The target is a glucose-1-phosphate adenylyltransferase from bacteria, an enzyme that makes ADP-glucose, the sugar donor for bacterial glycogen. The chain shown may be only one domain of it.

Target sequence: MHETLTVILAGGMGSRLAPLTQDRAKPAVPFGGKYRIIDFTLSNCLHSGLRRILVLTQYKSHSLQKHLRDGWSIFNPELGEYITAVPPQMRKGETWYEGTADAIYQNLWLLTRSEAKYVVVLSGDHIYRMDYKPMLQQHKKTGADLTIACMKVLVEEASSFGVMDTDESRKIVSFQEKPTEPPTLADDPDKSLASMGIYIFSMDALTKALEDDALNERSSHDFGHDIILALSTVRKCMPISWF

The binder is a nanobody, a single antibody domain that reaches its target mainly through three loops, CDR1, CDR2 and CDR3. Its residues are numbered straight along the chain, not by an antibody scheme.

Starting binder sequence: DVQLVESGGGLVQAGGSLRVSCAASGRTSSIVIMGWFRQAPGKEREFVAAIIWEVGDTYYADSVKGRFTISRDSAKNTVYLQMNSLKPEDTAVYYCAAANFAMSSTFGSASSYHYWGQGTQVTVSS

Backbone model:
């Protein structure tokens, strides 16, 4: 799977969190440590055939690097497989990144060097089971710039999520992070369309959007506010095995 | 879908112990977290404990830490709450909850759980 690079955003993983999943499907991987929550995402990646993984952290974290090396050593570098923790290059106050787009932009050189055609962006602090292959197949088939995994949530629950609207052509036309008054679906006014923090980008579209955004001094460097709506084709994916 | 049935509630003297249980049935293979909430009369539902199903990691509200233990029996699809050193302020309806998606920052929020049981009354007399 050399055409795909996976990026895990581990912004909250600088705090002490226990790993939630040992790789029990990989008996050679040791159990334990404080990074079990990210192990859910890593396990989803492994079972989905995603074998080139960058873990972007908010802080330098020797213990995360040790966990990834010791717990996920199944990846074979002779096949071009890897899982690597990538600390930030520059500290900004309490954090090293100013937003989700900034985290990826600071590391864009690693993405382009991979020669991947697609970038899968995931969160390291979400707990779920999912096979990403169908979502990747949809992204390839539609030729979209970005595909976002979505779920319908009750409107009273939606303020914990990034929330979207679509137009009549099903293009995403609005993205609001943790809105106090979430928009609802036209065909289900009790529900909102929530982002699951699972994104697939075409590499060329991502690179262009991030480079353009970096030149915009007025940008907040956020996927929802500044990047998603600048892309030509953004489509939703409603994962079946999820709900 | 997923159905949750609590049992084991009852009346107990202060300082005593009680175990409540919650059996899950239906489409349970996607459940990633189960937990217990409680609601006293006139109060909002509050978090008690949660367990991450596959790995067994546990989380507790400060008010019950050291006294309550959450555990699971994966063969029976059942979660337990062992409540020791009970106090009158532990009196509440105890609800079992489950979800198939969770964020680590929101385990303690009732809105993060999609499936709920009917509740079981626990009464602690002074």
């Amino acid at each position: 799977m050399h055409e795909t690079l996976t990026v895990i955003l581990a912004g909250g993983m600088g705090s002490r969190l226990a790993p939630l999943t040992q790789d029990r499907a990989k008996p050679a991987v040791p159990f334990g440590g404080k990074y079990r929550i990210i192990d859910f995402t890593l396990s989803n990646c492994l079972h989905s055939g995603l074998r080139r993984i960058l873990v972007l952290t908010q802080y330098k974290s020797h213990s995360l690097q040790k966990h990834l090396r010791d717990g996920w050593s199944i990846f074979n570098p002779e096949l071009g497989e890897y899982i690597t923790a990538v600390p930030p290059q520059m500290r900004k106050g309490e954090t090293w990144y100013e937003g989700t787009a900034d985290a990826i932009y600071q590391n864009l050189w690693l993405l382009t060097r991979s020669e991947a055609k697609y970038v899968v962006v995931l969160s390291g602090d979400h707990i779920y089971r999912m096979d990403y292959k169908p979502m990747l197949q949809q992204h390839k088939k539609t030729g979209a710039d970005l595909t976002i995994a979505c779920m319908k949530v009750l409107v009273e629950e939606a303020s914990s999520f990034g929330v979207m609207d679509t137009d009549e052509s099903r293009k995403i036309v609005s993205f609001q992070e943790k809105p106090t008054e979430p928009p609802t679906l036209a065909d289900d006014p009790d529900k909102s369309l929530a982002s699951m923090g699972i994104y697939i980008f075409s590499m060329d579209a991502l690179t262009k959007a991030l480079e353009d955004d970096a030149l915009n001094e007025r940008s907040s460097h956020d996927f929802g506010h500044d990047i998603i709506l600048a892309l030509s084709t953004v489509r939703k994916c409603m994962p079946i095995s999820w709900f | 879908d997923v159905q949750l049935v609590e049992s084991g509630g009852g009346l107990v003297q202060a300082g005593g112990s009680l175990r409540v249980s919650c059996a899950a049935s239906g489409r349970t293979s996607s459940i990633v977290i189960m937990g217990w909430f409680r609601q006293a009369p006139g109060k909002e539902r509050e978090f008690v404990a949660a367990i991450i199903w596959e790995v067994g990691d546990t989380y507790y509200a400060d008010s019950v830490k050291g006294r309550f233990t959450i555990s699971r029996d994966s063969a029976k699809n059942t979660v337990y709450l062992q409540m020791n050193s009970l106090k009158p302020e532990d009196t509440a309806v105890y609800y079992c909850a489950a979800a198939n998606f969770a964020m680590s920052s929101t385990f303690g929020s009732a809105s993060s759980y999609h499936y709920w049981g009917q509740g079981t009354q626990v009464t602690v007399s002074s």

The site on the target mixes greasy and charged surface. I37 and F40 sit in a helix, M151 in a strand, and D125, I127, Y128, R129 and M196 in loops. In the starting model, the binder's CDR3 does much of the work. F101 lies against the target's H126, Y128, M151 and M196, while A102 and S104 form backbone-to-backbone hydrogen bonds with I127 and D125. From CDR2, I52 covers F40 and I127, and E54 pairs its negative charge with R129. From CDR1, V32 meets I127 and Y128.

Both the structures and the binding changes below are a structure prediction model's judgment of the interface; nothing was measured in a lab. Each step edits the template, meaning the best design so far.

Step 1: S104I

This edit replaces a small polar serine in CDR3 with a larger, greasy isoleucine. Taken on its own, S104I is predicted to be about binding-neutral, so the template stays as it was. S104 touches the target's I37 and shares a backbone-to-backbone hydrogen bond with D125. I104 keeps the I37 contact, but the modelled pose shifts and the hydrogen bond is gone. Perhaps the extra greasy surface beside I37 makes up for that loss.

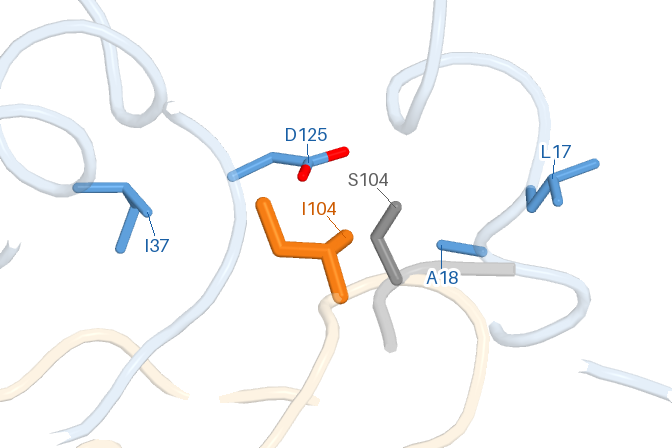
S104I in close-up, with the old side chain in gray, the new one in orange and target residues L17, A18, I37 and D125 in blue. Throughout, dashed lines are the polar contacts of just the one model drawn; the text goes by what most predictions agree on, which may be fewer bonds.

Step 2: I52V

I52 sits in CDR2, and the edit trims it to valine, a slightly smaller side chain of the same greasy kind. Bottom line on I52V: predicted binding is essentially unaffected, and the template is unchanged. I52 rests on the target's F40 and I127, and V52 still covers them both. Elsewhere in the shifted pose, the binder's V55 reaches F40 and its F101 reaches F161. The likely reason for the small effect is that valine keeps the greasy character this patch accepts.

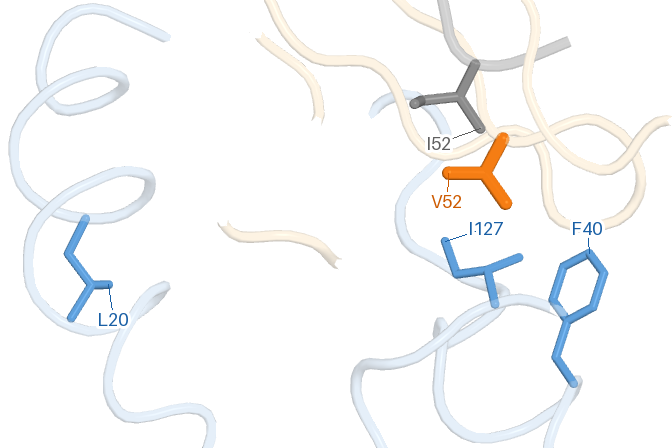
I52V beside target residues L20, F40 and I127.

Step 3: R27M/V55N

Two edits come together here: R27M in CDR1 swaps a positive charge for a greasy chain, and V55N in CDR2 swaps a greasy side chain for a polar one. With R27M/V55N, the binder may well bind the target just as before, according to the model, and the template stands. Position 27 has no steady contact with the target before or after. V55 lies against the target's R36, whereas N55 only grazes F40. The contacts don't explain why losing V55's packing costs so little, and an offsetting effect from R27M can't be excluded.

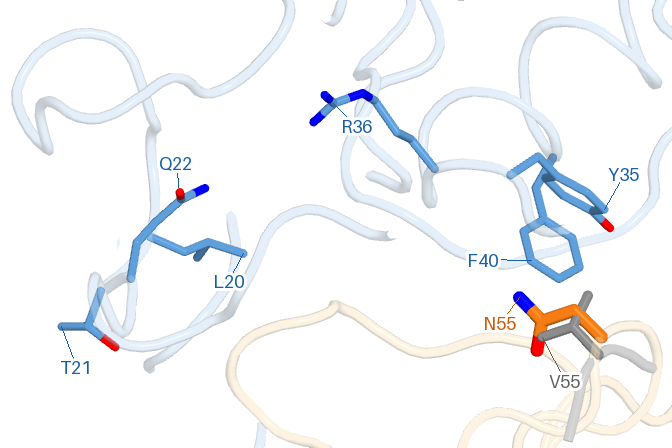
V55N near target residues L20, T21, Q22, Y35, R36 and F40.

Step 4: T106Q

T106 lies in CDR3 and makes no steady contact with the target; the edit gives it a longer, polar glutamine side chain. Taken on its own, T106Q is predicted to favor binding, and it becomes the new template. Q106 comes just within reach of the target's S160. The pose also shifts, and the neighboring S104 gains a side-chain hydrogen bond to the backbone of D125. Since Q106's own contact is so light, much of the benefit may come indirectly, through this added polar contact at S104.

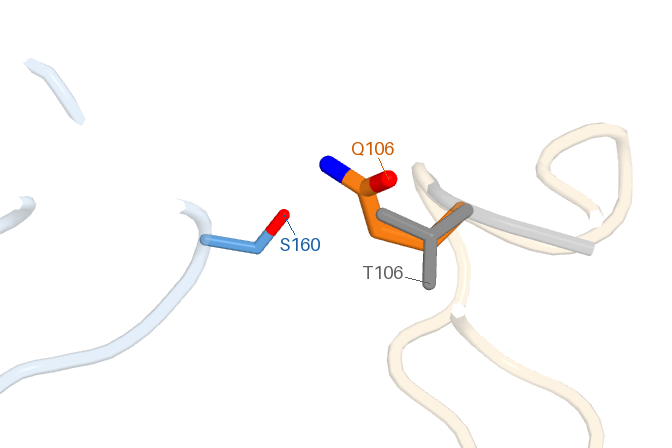
T106Q beside target residue S160.

Step 5: F101H/A102L

Both edits fall in the middle of CDR3: F101H turns a greasy aromatic ring into a smaller, more polar one, and A102L enlarges a small greasy side chain. Bottom line on F101H/A102L: poorer predicted binding, so the template is kept. F101 nestles among the target's H126, Y128, M151, F161 and M196, but H101 holds on only to Y128 and M151. L102 preserves the backbone-to-backbone bond with I127, while S104 loses its side-chain bond to D125. Histidine's polarity probably suits this greasy pocket less well, although the pair can't show how much A102L contributes.

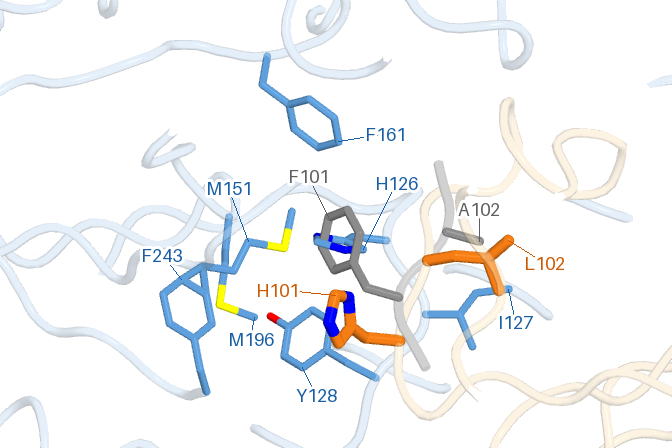
F101H/A102L with target residues H126, I127, Y128, M151, F161, M196 and F243.

Step 6: F101I

This edit returns to F101 in CDR3 alone, replacing its flat aromatic ring with a branched, greasy side chain. With F101I, the binder may well bind the target far less avidly, by the model's reckoning; the template doesn't change. I101 still meets the target's Y128, M151 and M196 but loses H126 and F161. A new contact between the binder's Y59 and the target's Q22 doesn't rescue it. Because isoleucine is greasy too, the inference is that this pocket wants the size and aromatic ring of phenylalanine, not just any greasy group.

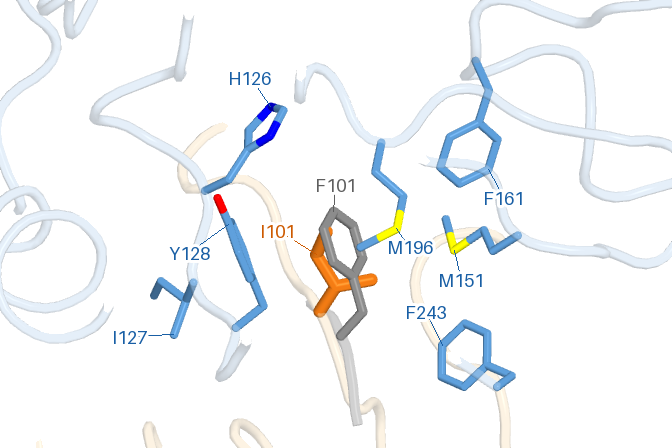
F101I among target residues H126, I127, Y128, M151, F161, M196 and F243.

Step 7: F101L/M103Y

Two CDR3 edits are made at once: F101L removes the aromatic ring, and M103Y places one, with a polar hydroxyl, two residues along. Taken as a pair, F101L/M103Y is predicted to disfavor binding strongly, and the template remains in place. Before the change, F101 fills its pocket and M103 lies against the target's H126 and F161. Afterward the model can't place either new side chain reliably, so there are no new contacts to interpret. Loss of the F101 ring is a plausible cause, but M103Y could share the blame.

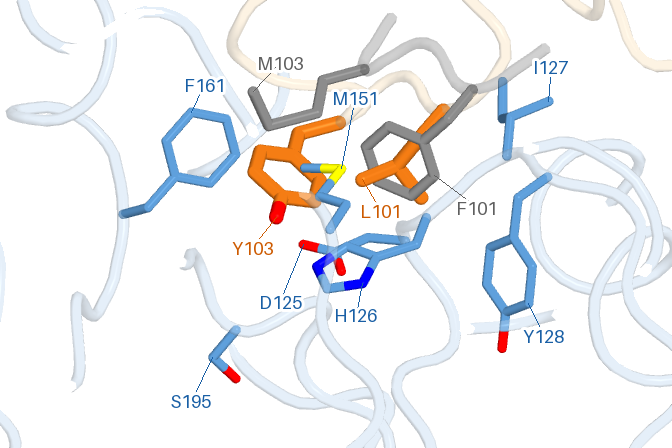
F101L/M103Y near target residues D125, H126, I127, Y128, M151, F161 and S195.

Step 8: S104T

The edit adds one methyl group to S104 in CDR3 and keeps the hydroxyl. Bottom line on S104T: predicted binding is about the same, and the template carries on unaltered. S104 holds the target's D125 through a backbone-to-backbone bond and a side-chain bond to D125's backbone. T104 keeps the first and loses the second, but it gains contact with I37. As with S104I, added greasy surface near I37 may offset a lost hydrogen bond.

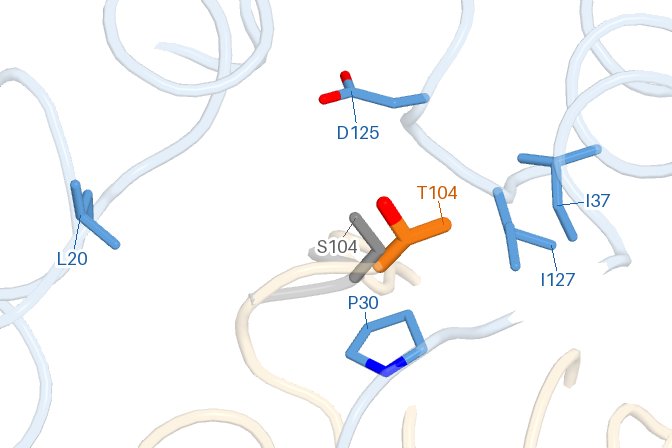
S104T beside target residues L20, P30, I37, D125 and I127.

Step 9: S104P/S105I

Neighboring CDR3 serines change together: S104P brings in a rigid proline, and S105I a bulky, greasy side chain. With S104P/S105I, the binder may well bind the target less avidly, the model suggests, so the template holds. P104 merely skims the target's R16 and D125, and both of S104's hydrogen bonds to D125 disappear. S105's faint contact with L20 goes too, though Q106 gains a hydrogen bond to S160. Unlike I104 and T104, P104 finds no packing on I37 to compensate, which may be why this pair fares worse.

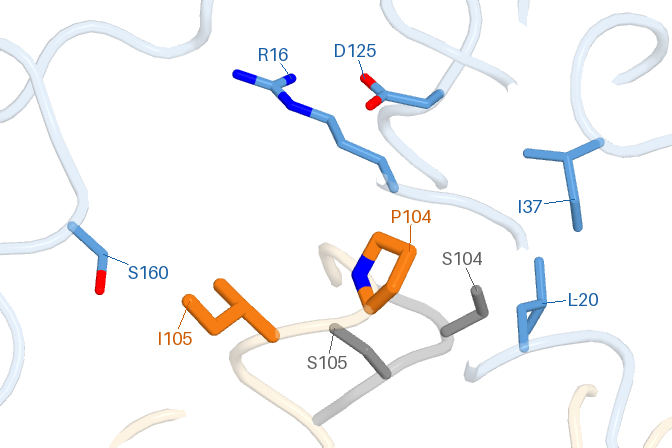
S104P/S105I near target residues R16, L20, I37, D125 and S160.

Step 10: E54L/S104H

E54L removes a negative charge from CDR2, while S104H puts a larger ring at the familiar CDR3 position. Taken together, E54L/S104H appears to disfavor binding in the model, and the template stays put. E54 forms a salt bridge with the target's R129; L54 can only lie against R129 and F40. H104 touches I37 and keeps the backbone-to-backbone bond with D125, but the side-chain bond is lost. Losing a favorable charge pairing is a reasonable suspect, yet the two edits aren't separated.

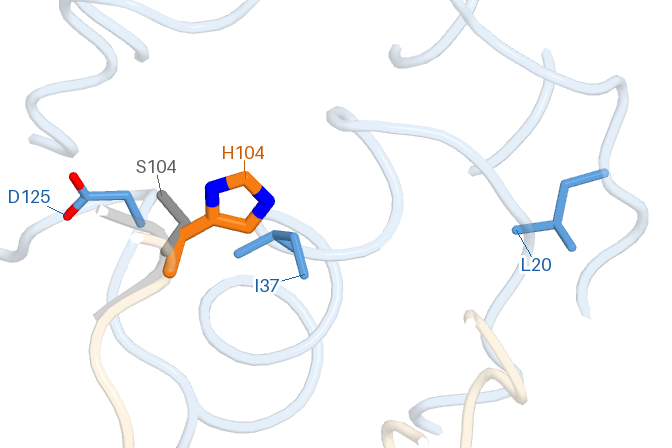
S104H beside target residues L20, I37 and D125.

Step 11: N100Y/A102V

These edits flank F101 in CDR3: N100Y trades a polar side chain for a large aromatic one, and A102V slightly enlarges a small greasy one. Bottom line on N100Y/A102V: improved predicted binding, and the pair enters the template. N100 brushes the target's I127 and Y128; Y100 also comes near R129 and M151. V102 retains the backbone-to-backbone bond with I127 and now covers that residue's greasy surface as well, although I52 lets go of it. The gain may reflect more greasy and aromatic surface, with the credit shared between the edits.

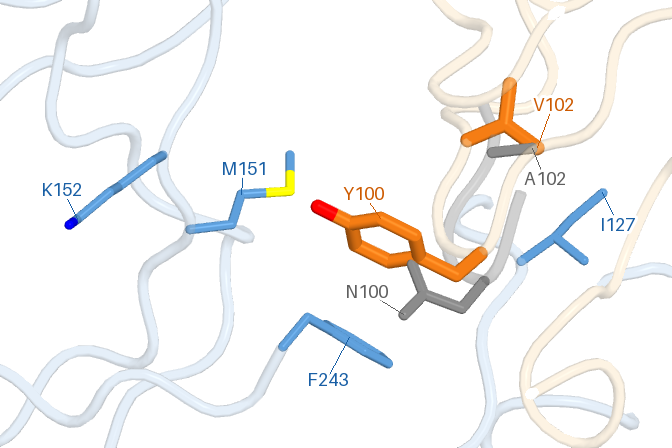
N100Y/A102V with target residues I127, M151, K152 and F243.

Step 12: G108S

G108, late in CDR3, has no side chain beyond a hydrogen; the edit gives it a small polar one. With G108S, the binder may well bind the target just as before, in the model's view, and the template is retained. G108 lies loosely near the target's L20, and S108 has no steady contact at all. So little is at stake here that a neutral result is unsurprising.

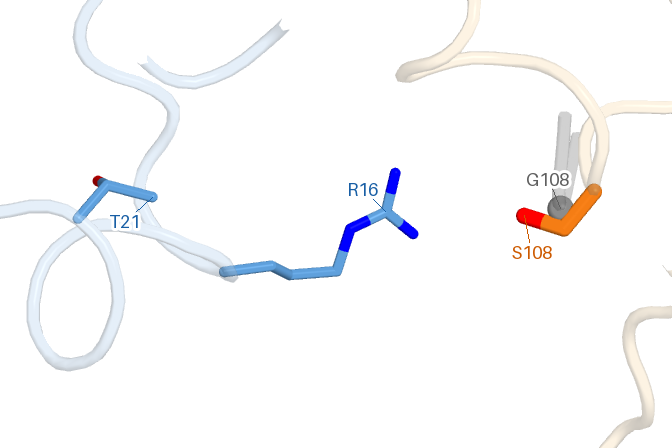
G108S near target residues R16 and T21.

Step 13: D57K/S105F

D57K reverses a charge in CDR2, and S105F swaps a small polar CDR3 side chain for a large aromatic one. Taken together, D57K/S105F is predicted to disfavor binding, so the template goes on unchanged. D57 has no steady contact in the template, but K57 drifts near the target's K26 and V29. S105 leans on L17, while F105 moves to D23 and I37. V102 loses its packing on I127, and S104 exchanges its hydrogen bond to D125's backbone for a different one with D125. Placing K57 near the like-charged K26 may hurt, but F105 could be equally responsible.

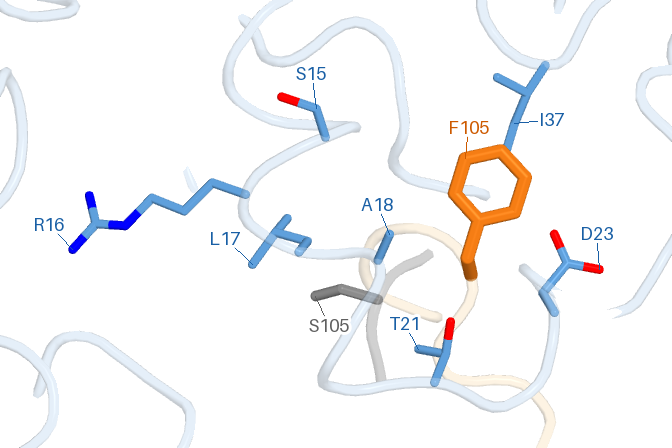
S105F among target residues S15, R16, L17, A18, T21, D23 and I37.

Step 14: Q106K/F107W

Q106K gives CDR3 a positive charge, and F107W replaces one aromatic side chain with a larger one. Bottom line on Q106K/F107W: predicted binding is roughly unaffected, and the template is left alone. Q106 sits near the target's A18, whereas K106 hovers by S160. F107 has no steady contact, but W107 settles against I127. The contacts don't say why this added packing brings no gain; a cost from K106 could be hiding it.

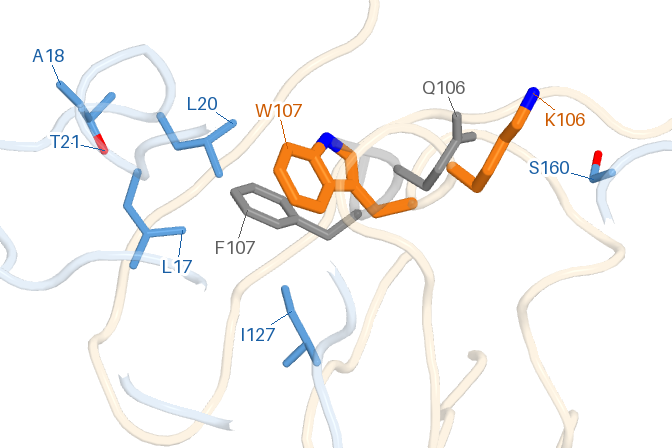
Q106K/F107W beside target residues L17, A18, L20, T21, I127 and S160.

Step 15: Y59F/F101V

Y59F strips a hydroxyl from a CDR2 ring, and F101V shrinks the central CDR3 ring to a small greasy side chain. With Y59F/F101V, the binder may well bind the target far less avidly, as modelled; the template persists. Y59's light contact moves from the target's T21 and R24 to A25 and A28. V101 keeps Y128 and M151 but gives up H126 and M196. M103 also loses F161, and S104 loses its side-chain bond to D125's backbone. The large drop fits what F101I shows alone, that a smaller, non-aromatic group fills this pocket poorly, though Y59F may add to it.

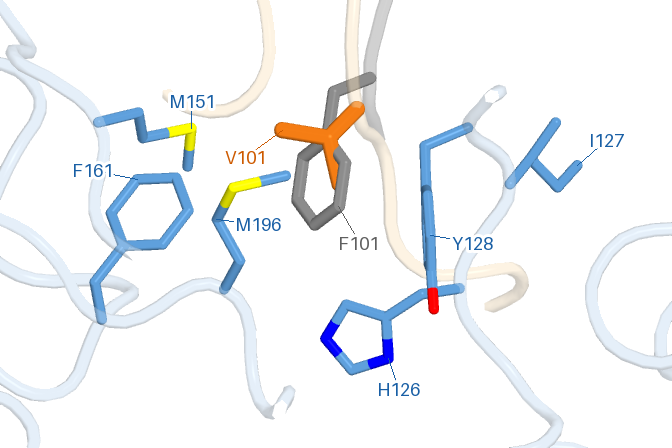
F101V among target residues H126, I127, Y128, M151, F161 and M196.

Step 16: M103S/F107L

Two CDR3 side chains get smaller: M103S exchanges a long greasy chain for a short polar one, and F107L exchanges an aromatic ring for a branched chain. Taken as a pair, M103S/F107L appears to favor binding in the model, and it becomes the new template. This happens even though M103's packing on the target's H126, S160 and F161 gives way to a slight touch on D125 and H126. L107 grazes I127, where F107 had no steady contact, and I52 regains its packing on I127. These contacts don't clearly account for the gain, and neither edit can be credited alone.

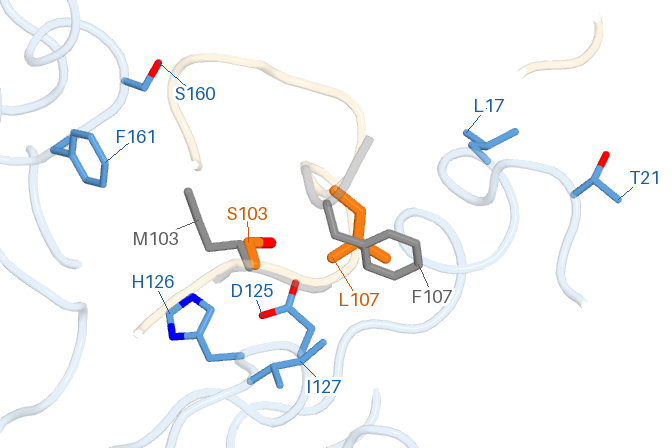
M103S/F107L near target residues L17, T21, D125, H126, I127, S160 and F161.

The best design overall

The template after step 16 is the best of the series, and its binding is predicted to be far better than the starting design's. It carries N100Y, A102V, M103S, T106Q and F107L.

Final binder sequence: DVQLVESGGGLVQAGGSLRVSCAASGRTSSIVIMGWFRQAPGKEREFVAAIIWEVGDTYYADSVKGRFTISRDSAKNTVYLQMNSLKPEDTAVYYCAAAYFVSSSQLGSASSYHYWGQGTQVTVSS

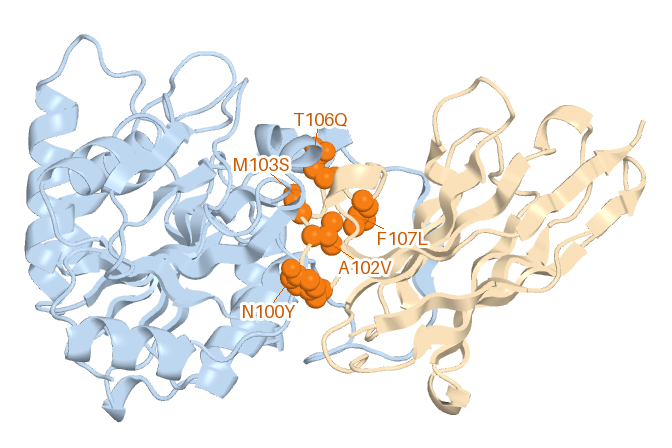
The whole final complex, with the target in pale blue, the binder in pale orange and the side chains that differ from the start as orange spheres.

What this target wants from a binder

The predictions favor a phenylalanine at position 101 above all. It fills the greasy pocket formed by H126, Y128, M151 and M196, and every replacement tried there is predicted to weaken binding. F101I shows this alone; the histidine, leucine and valine versions came with other edits.

Around that anchor, the model favors a greasy side chain at 102 that covers I127 while the backbone bond stays intact, and an aromatic one at 100 near M151. Those two were tested only as a pair. At 52, isoleucine and valine serve equally well over F40 and I127.

Position 104 works best as a small residue that can hold D125, as serine does. Isoleucine and threonine are tolerated, perhaps because they meet I37, while proline and histidine appeared only in weaker pairs. At 106, glutamine is favored over threonine.

The predictions advise against shrinking F101 or making it more polar. They also urge caution about removing the negative charge at 54 or adding a positive one at 57, though neither was tested alone. Finally, more packing isn't always better: the step that replaced M103 with serine gave up contacts and still came out ahead.